# Mutations in a minibinder against a putative cyanobacterial restriction endonuclease

The target is a putative restriction endonuclease domain-containing protein from Cyanobacteriota, and the sequence used may represent a single domain.

Target sequence: MTQTKPRFSTIEEYLNYDDGTDTRYELVNGELVESPNENPINNTIAMLLVSYFLQLGISPYRLAIGHQIEVESSEVSVRQPDLVVHTEESIRALLSGDRIIRLGMPVPQLVVEVVSPGGPSSENYQRDYVEKPREYAARGIGELWQVDPGRAVVNVLELVNGAYQSRPFAGDDPILSPQFPNLQLTAAQLLAVQLYCNSALWGE

The binder is a helical miniprotein of 75 residues.

Starting sequence: NSDENLFRMLVKFAEFVLKNGKNKELDREVLEFGVKGIEAGLEAVKKEGSVSDKIIKRMKELLKKLKEILEEAYQ

Predicted structure:
């Protein structure tokens, strides 16, 4: 990764940016931040969740991997969660080919983030446990999951009066989702997928 | 609003499950979720009609292979 990255002043500059690579990016206060393509665990966890949501009868067009969310910041910030579960309203608000839920658009029903390794002083922890929850709460996203393989926990965050209330689930605990009360999935089942991941599968 | 990308990722996931299921490196429950996911995806495609025949054929092929492994290796 370079020390010098392009800066963006508007969402439109970001939408038009193409460096010709398959690199995954986020935008943090106008600064382009790449995510290393070394997280096959994230995609495998996301696809297991997709399988469960499909079984619940959620339309495939509401289940998005690769959709981005513009969030409040001092300049321009865009996050790319590991899975977005849209409402009918939020998916309909996107134009054909749009992948960014911009400020002012209807928000999705659920956002899922797979937590990167790192202790409380690390950049990963600050991003995943501090910055992103604050940003998603400010957008009014009603439910956020933090799937944390390193800590063996799934945190379900429910938005209540503008702030998230977090409930942890571990082991054989069934994950209790206010938005998806019929989900029958334990924390251990979701986290076990990491034991079978191979980095080559999702690196294409 | 039709996005084939989800179905392409489902195919890649099913291919992952198939490869690792052949080697018995997956728990039976993960293999069963792979099967159930493809089945649910094929049902959804019937109503949507926006997914290419190539992807649908691949999903059906993977489903057959996954079911064969489940029947043969994990019973």
């Amino acid at each position: 990764m370079t020390q010098t990255k392009p800066r963006f002043s508007t969402i439109e500059e970001y939408l038009n940016y193409d460096d010709g690579t398959d690199t995954r990016y986020e935008l943090v206060n106008g600064e382009l931040v790449e995510s290393p393509n070394e997280n096959p665990i994230n995609n495998t966890i996301a696809m297991l969740l997709v399988s469960y949501f499909l079984q619940l009868g959620i339309s495939p067009y509401r289940l998005a991997i690769g959709h981005q969310i513009e969030v409040e910041s001092s300049e321009v910030s865009v996050r790319q969660p590991d899975l977005v579960v849209h409402t009918e309203e939020s998916i309909r608000a996107l134009l054909s080919g749009d992948r960014i839920i911009r400020l002012g658009m209807p928000v999705p029903q659920l956002v899922v983030e797979v937590v990167s390794p790192g202790g409380p002083s690390s950049e990963n922890y600050q991003r995943d446990y501090v910055e992103k929850p604050r940003e998603y709460a400010a957008r009014g996203i009603g439910e956020l999951w933090q799937v944390d393989p390193g800590r063996a926990v799934v945190n379900v965050l429910e938005l209540v009066n503008g702030a998230y209330q977090s409930r942890p689930f571990a082991g054989d605990d069934p994950i209790l989702s206010p938005q998806f009360p019929n989900l029958q999935l334990t924390a251990a089942q979701l986290l076990a997928v990491q034991l079978y991941c191979n980095s080559a599968l999702w690196g294409e | 609003n039709s996005d084939e990308n989800l179905f392409r990722m489902l195919v890649k996931f099913a291919e992952f499950v198939l490869k690792n299921g052949k080697n018995k490196e997956l728990d039976r429950e993960v293999l069963e979720f792979g099967v159930k996911g493809i089945e649910a995806g094929l049902e959804a495609v019937k109503k949507e009609g926006s997914v290419s025949d190539k992807i649908i054929k691949r999903m059906k092929e993977l489903l057959k292979k996954l079911k064969e492994i489940l029947e043969e290796a994990y019973q």

The target site is mostly helical and largely nonpolar. It includes a stretch from Pro40 to Gln55, a neighboring patch from Ser59 to Ile65, and a segment near the C-terminus from Gln194 to Cys197. All structures here are modeled, and every statement about binding is a prediction from a computed interface score rather than a measurement.

Each variant adds one mutation to the current lead, the best design up to that point, and is compared with it. Mutations always refer to binder positions.

## Helix 2 and the target's helical surface

L26E replaces a leucine in binder helix 2 with glutamate. The starting design cannot be placed reliably on the target, so Leu26 has no assignable contacts. The variant is inferior by the score and is set aside. Its placement is also uncertain, leaving no contacts to explain the difference.

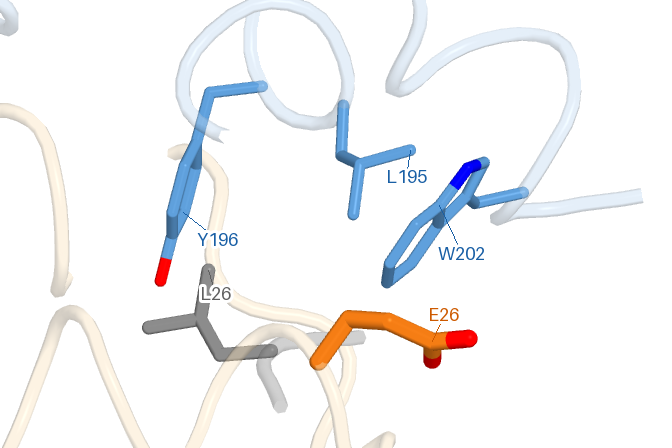
L26E is shown with the old side chain in gray, the new one in orange, and target Leu195, Tyr196 and Trp202 in blue. These views use one predicted model apiece and draw its polar contacts as dashes; the text follows the consensus of the predictions, so the two can differ.

F33I exchanges an aromatic ring on the same helix, again without assignable contacts, for a smaller branched side chain. The mutation is predicted to boost binding greatly, and this variant becomes the current lead. The binder now adopts a well-defined pose, with Ile33 against target Leu48 and Tyr52. Isoleucine probably fits a nonpolar surface that accommodates phenylalanine poorly.

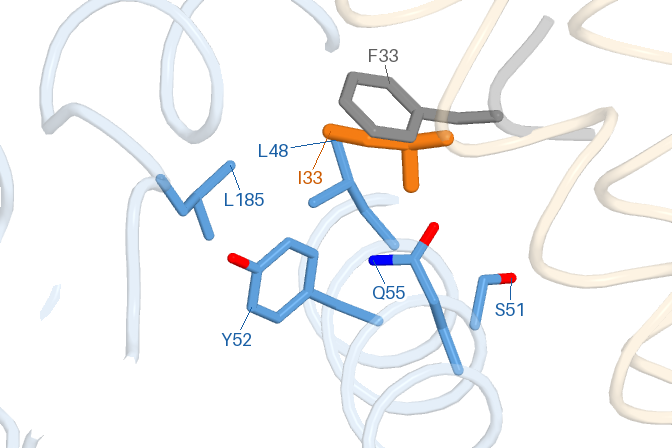
F33I is shown with target Leu48, Ser51, Tyr52, Gln55 and Leu185.

K36L puts leucine in place of a helix 2 lysine that lies against target Gln55. It is computed to be highly unfavorable, and Lys36 stays. Leucine still reaches Gln55, but the binder moves, separating its Met9 and Lys12 from target Trp202 and its Phe16 from target Val193. A flexible side chain with a charged tip may suit this polar neighbor better.

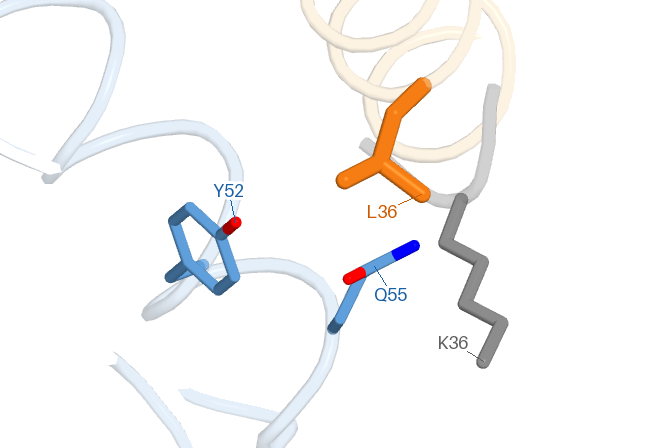
K36L is shown beside target Tyr52 and Gln55.

## Helices 1 and 2 along the Met47 to Tyr61 stretch of the target

D3S shortens an aspartate at the start of helix 1 that only grazes target Pro60 and Tyr61. The change is predicted to be harmless but offers no gain, so it is not kept. Serine makes the same marginal contacts, although binder Phe13 leaves target Ser51. The negative charge appears to matter little in this pose.

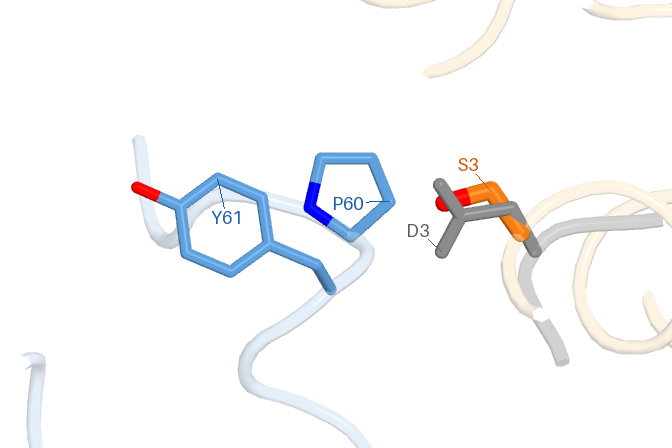
D3S is shown near target Pro60 and Tyr61.

I33A trims the helix 2 side chain resting on target Leu48 and Tyr52 to a methyl group. This is predicted to destabilize the complex severely, and the current lead stands. Ala33 retains Tyr52 but not Leu48, while binder Glu48 gains target Tyr61 and binder Phe13 loses target Ser51. Alanine is probably too short to span the patch.

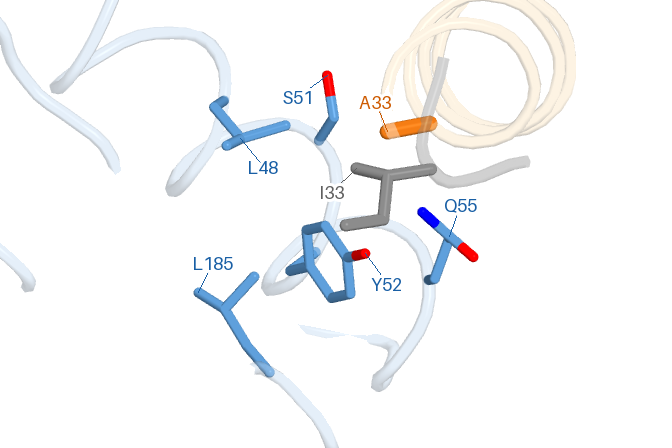
I33A is shown with nearby target residues, including Leu48 and Tyr52.

L10Q introduces an amide in helix 1, where Leu10 meets target Met47. The variant is far inferior by the score and is dropped. The model no longer settles on a reliable pose. A likely cause is the cost of stripping water from glutamine to place it against a nonpolar side chain.

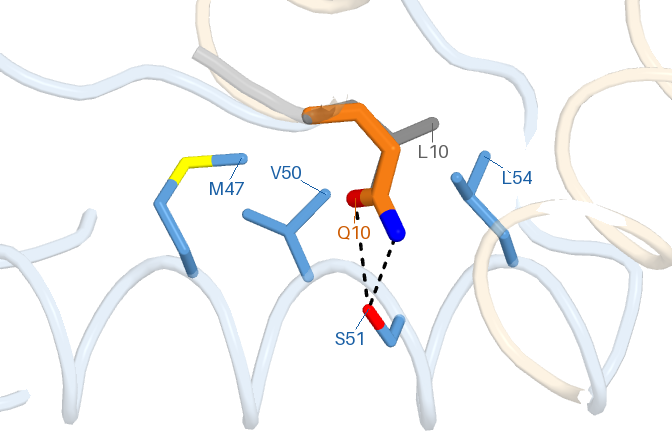
L10Q is shown with target Met47, Val50, Ser51 and Leu54.

I33L keeps the size of the residue bridging target Leu48 and Tyr52 but moves its branch point outward. Predicted binding diminishes sharply, so isoleucine is retained. Leu33 contacts only Leu48, and the pose changes. Binder Leu6 and Glu48 gain target Leu63 and Tyr61, while binder Phe13, Phe16 and Asn20 lose target Ser51, Val193 and Tyr196, respectively. Shape seems to matter here as well as hydrophobicity.

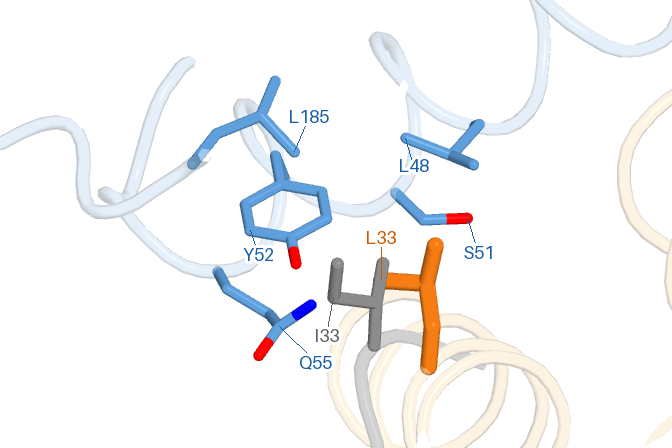
I33L is shown with target Leu48, Ser51, Tyr52, Gln55 and Leu185.

## The flanks of the interface and the binder's helical body

D27V replaces a helix 2 aspartate that has no consistent contact with the target. The mutation is predicted to be helpful and joins F33I in the current lead. Val27 sits against target Leu195, a partner that plausibly prefers a hydrocarbon to a carboxylate.

The binder also repositions, which may contribute to the gain. Its Asp3 now meets target Pro60 and hydrogen bonds to the backbone of Tyr61, and its Leu10 reaches target Val50. In exchange, binder Met9 and Lys12 leave target Trp202, and binder Phe13 leaves target Leu48.

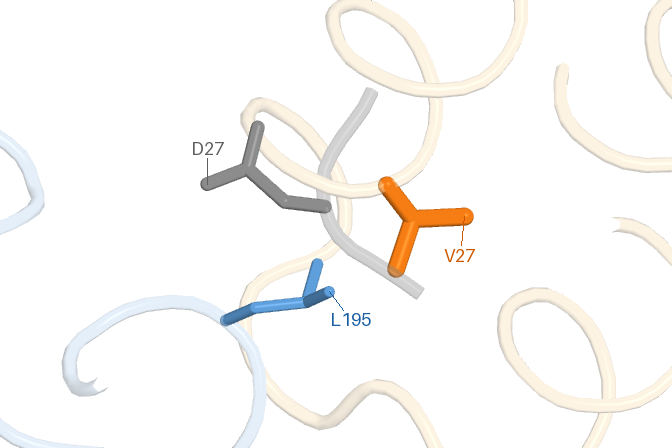
D27V is shown beside target Leu195, with the old binder superimposed on the new pose.

F7V removes the helix 1 ring that lies on target Pro60. It is predicted to be very harmful and is not carried forward. Val7 finds no stable partner, and the binder shifts, losing the contacts of Asp3 with target Pro60 and Tyr61 and of Leu10 with target Val50. New contacts from binder Phe16 to target Thr44 and Cys197, and from binder Leu26 to target Tyr196, do not compensate. Aromatic rings stack well on proline, and valine probably lacks the reach to hold this end in place.

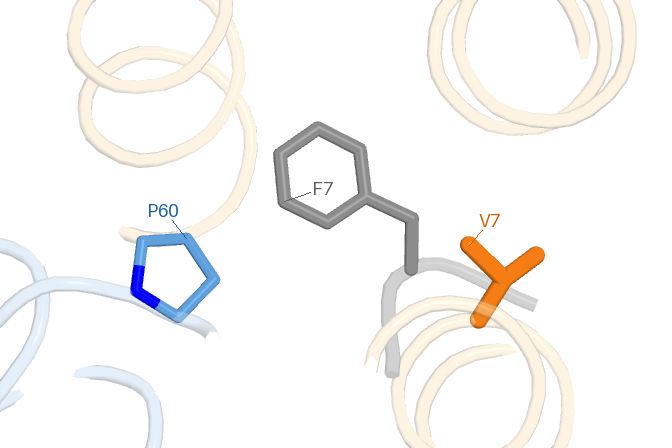
F7V is shown next to target Pro60.

L66M alters a helix 3 leucine that makes no lasting contact with the target. The result is computed to be neutral, and the current lead is unchanged. Methionine does not engage the target either, consistent with a conservative exchange away from the interface.

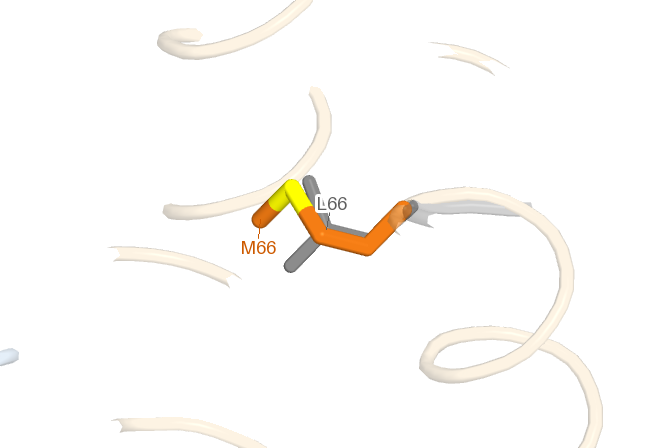
L66M is shown with no target residue close enough to be drawn.

E48L replaces the helix 2 glutamate that hydrogen bonds to target Ser59. The mutation is predicted to diminish binding greatly, so Glu48 remains. The variant cannot be positioned with confidence. Leucine's side chain cannot form the hydrogen bond, which may help to orient the binder at this edge.

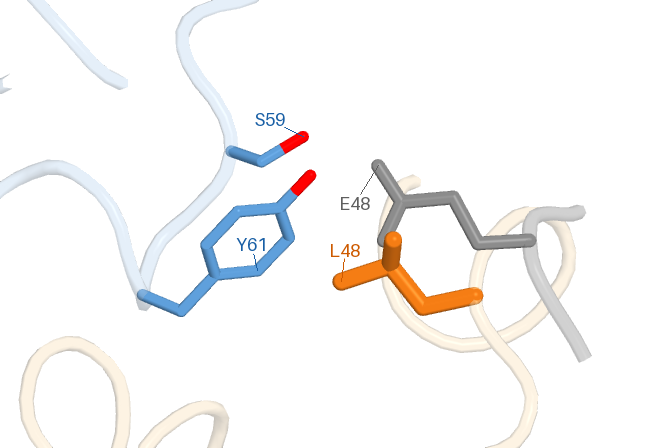
E48L is shown near target Ser59 and Tyr61, with the variant superimposed on the earlier design's pose.

G34V adds a side chain to a helix 2 glycine that only brushes target Ser51. This variant is superior by the score, making F33I+D27V+G34V the current lead. Val34 has the same faint contact with Ser51, so the contacts do not explain the gain. Replacing a flexible glycine might steady the helix or improve packing within the binder.

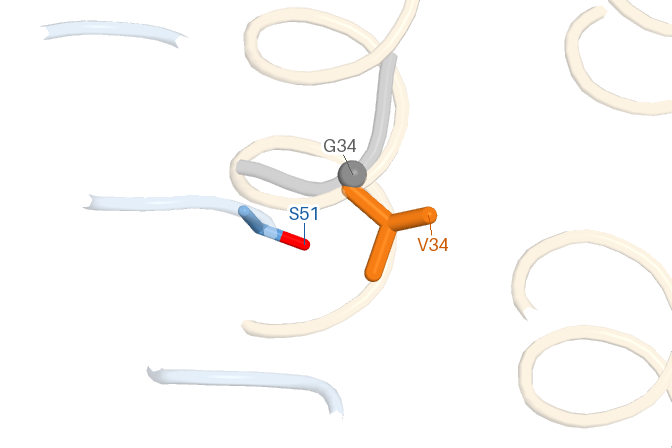
G34V is shown beside target Ser51.

## The binder loop and its adjoining helices

N23Y places a large ring in the loop between helices 1 and 2, where the backbone of Asn23 hydrogen bonds to that of target Leu195. The change is computed to be strongly unfavorable and is discarded. Tyr23 leans on Leu195 without the hydrogen bond, and the pose moves. Binder Leu6, Met9 and Phe13 gain target Met47, Pro40 and Val193, but Leu6 loses target Val50 and binder Asp3 loses target Pro60 and Tyr61. Asparagine may support a loop shape that allows the backbones to pair.

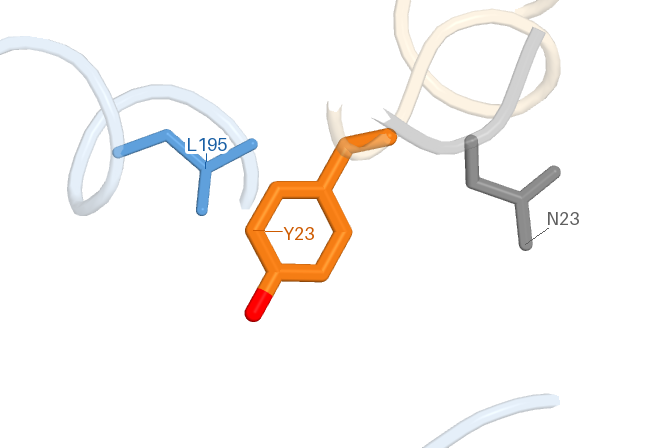
N23Y is shown with target Leu195, with the old binder overlaid on the new pose.

L26P puts proline early in helix 2, where Leu26 now rests against target Gln194 and Leu195. It is predicted to destabilize the complex, and leucine is kept. Pro26 only skims target Ala192. In the altered pose, binder Phe13 and Glu29 find new partners, while binder Asp3, Leu10 and Phe16 lose target Pro60, Val50 and Pro40. Together with L26E, this suggests a preference for a sizable nonpolar side chain, and proline may also strain the helix.

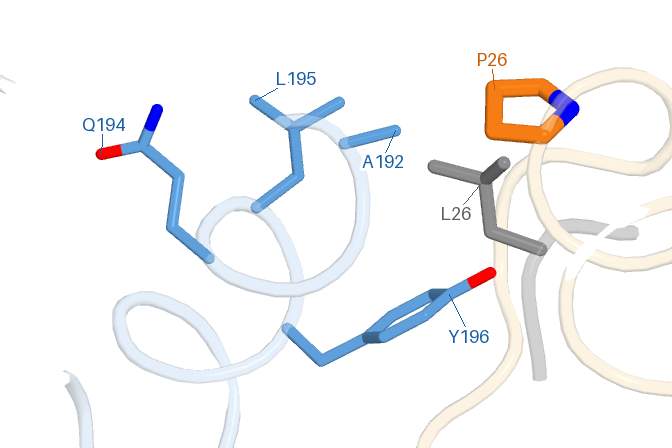
L26P is shown with target Ala192, Gln194, Leu195 and Tyr196.

V17A shrinks a helix 1 valine in contact with target Leu195. By the score the variant is far inferior, and it is not adopted. Ala17 makes only a glancing contact with target Tyr196. The binder resettles with Leu6 on target Asn43 and Met9 on target Pro40 and Trp202, giving up the Asp3 contacts and that of Leu6 with target Val50. Valine's bulk beside Leu195 probably helps to set the position of the whole helix.

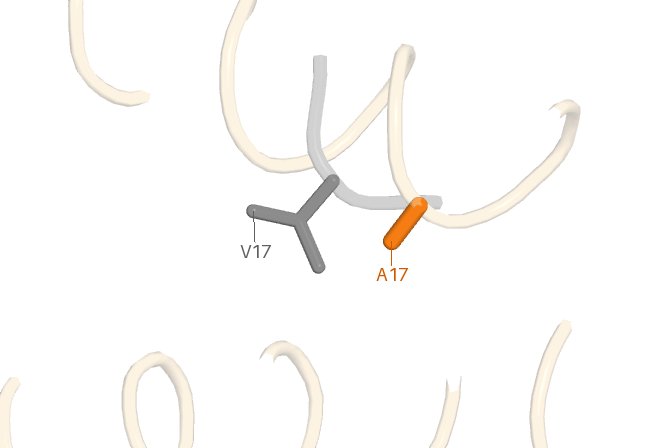
V17A is shown with the old binder overlaid on the new pose and no target residue near enough to be drawn.

I33P substitutes proline for the isoleucine that contacts target Leu48 and Tyr52 and, in the current lead, hydrogen bonds through its backbone to target Gln55. The mutation is predicted to be harmful and is left out. Pro33 preserves these interactions, but binder Phe16 loses target Pro40, and binder Val17 and Lys22 lose target Leu195. Phe16 and binder Leu26 gain target Cys197 and Tyr196. A proline in mid-helix may distort the backbone enough to disturb distant contacts.

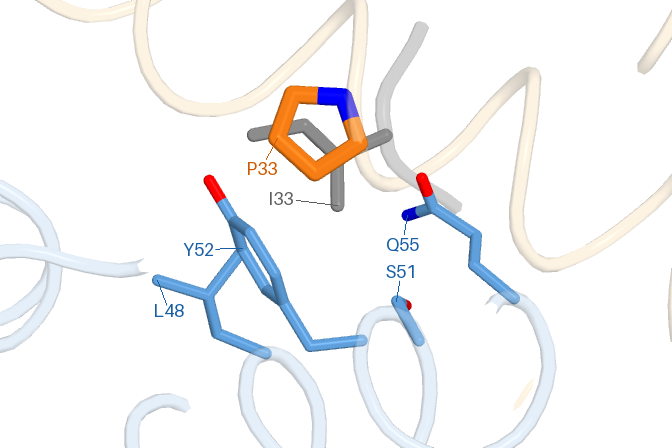
I33P is shown with target Leu48, Ser51, Tyr52 and Gln55.

F16I replaces the helix 1 ring that touches target Pro40 and Tyr196. The exchange is computed to be unfavorable, so Phe16 stays. Ile16 has no persistent partner, and the binder shifts. Its Val17 and Lys22 lose their contacts with target Leu195, and Lys22 also leaves Tyr196, while its Phe13 gains target Trp202 and its Asn23 and Leu26 gain Tyr196. Isoleucine is probably too short to bridge these separate target segments.

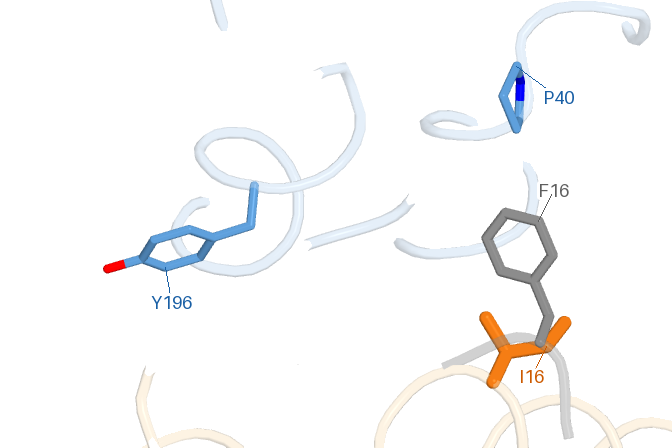
F16I is shown with target Pro40 and Tyr196.

G21I adds a branched side chain to a loop glycine at the fringe of target Leu195 and Tyr196. Predicted binding is essentially unchanged, and the current lead is retained. Ile21 settles against target Val193 and Tyr196. Binder Phe13 gains target Leu48, binder Phe16 trades Tyr196 for target Cys197, and the backbone hydrogen bond of binder Lys22 moves from Leu195 to Tyr196. Binder Val17 also loses Leu195, so gains and losses may roughly cancel.

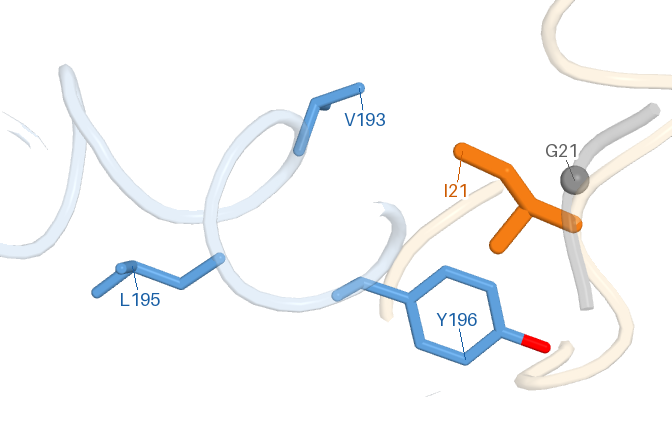
G21I is shown with target Val193, Leu195 and Tyr196.

## The whole interface

The best design of the series is F33I+D27V+G34V. It is far superior to the starting design by the score, and its interface is predicted with confidence.

Final sequence: NSDENLFRMLVKFAEFVLKNGKNKELVREVLEIVVKGIEAGLEAVKKEGSVSDKIIKRMKELLKKLKEILEEAYQ

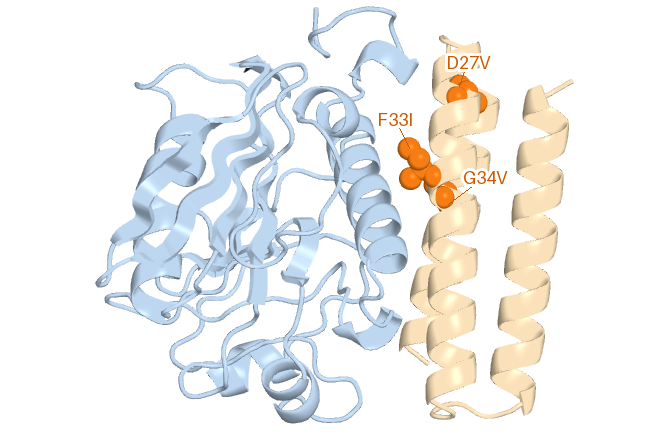
The final complex is shown with the target in pale blue, the binder in pale orange, and side chains that differ from the start as orange spheres.

The predictions favor a binder that presents a nonpolar face formed by helices 1 and 2. At the center, binder position 33 does best with isoleucine spanning target Leu48 and Tyr52, ahead of phenylalanine, alanine, leucine and proline. Position 10 favors leucine over polar glutamine against target Met47 and Val50. Binder Leu6, Met9, Phe13, Val30 and Val45 complete this face, although no variant tests them. Valine is preferred to glycine at position 34, for reasons the contacts leave open.

On one flank, the models favor surrounding target Leu195 with nonpolar side chains from binder Val17, Leu26 and Val27, supported by backbone hydrogen bonds from Lys22 and Asn23. An aromatic ring at binder position 16 links target Pro40 and Tyr196. On the other flank, they favor a ring at position 7 against target Pro60, along with polar partners for polar residues: binder Glu48 for target Ser59 and binder Lys36 for target Gln55. Binder positions 3, 21 and 66 tolerate the substitutions tried.

The predictions argue against acidic residues at positions 26 and 27, smaller side chains at 7, 16 and 17, tyrosine at 23, proline at 26 or 33, and leucine at 36 or 48. Added hydrophobicity is favored only in selected places, where it appears to fit the local shape and spare the polar contacts at the rim.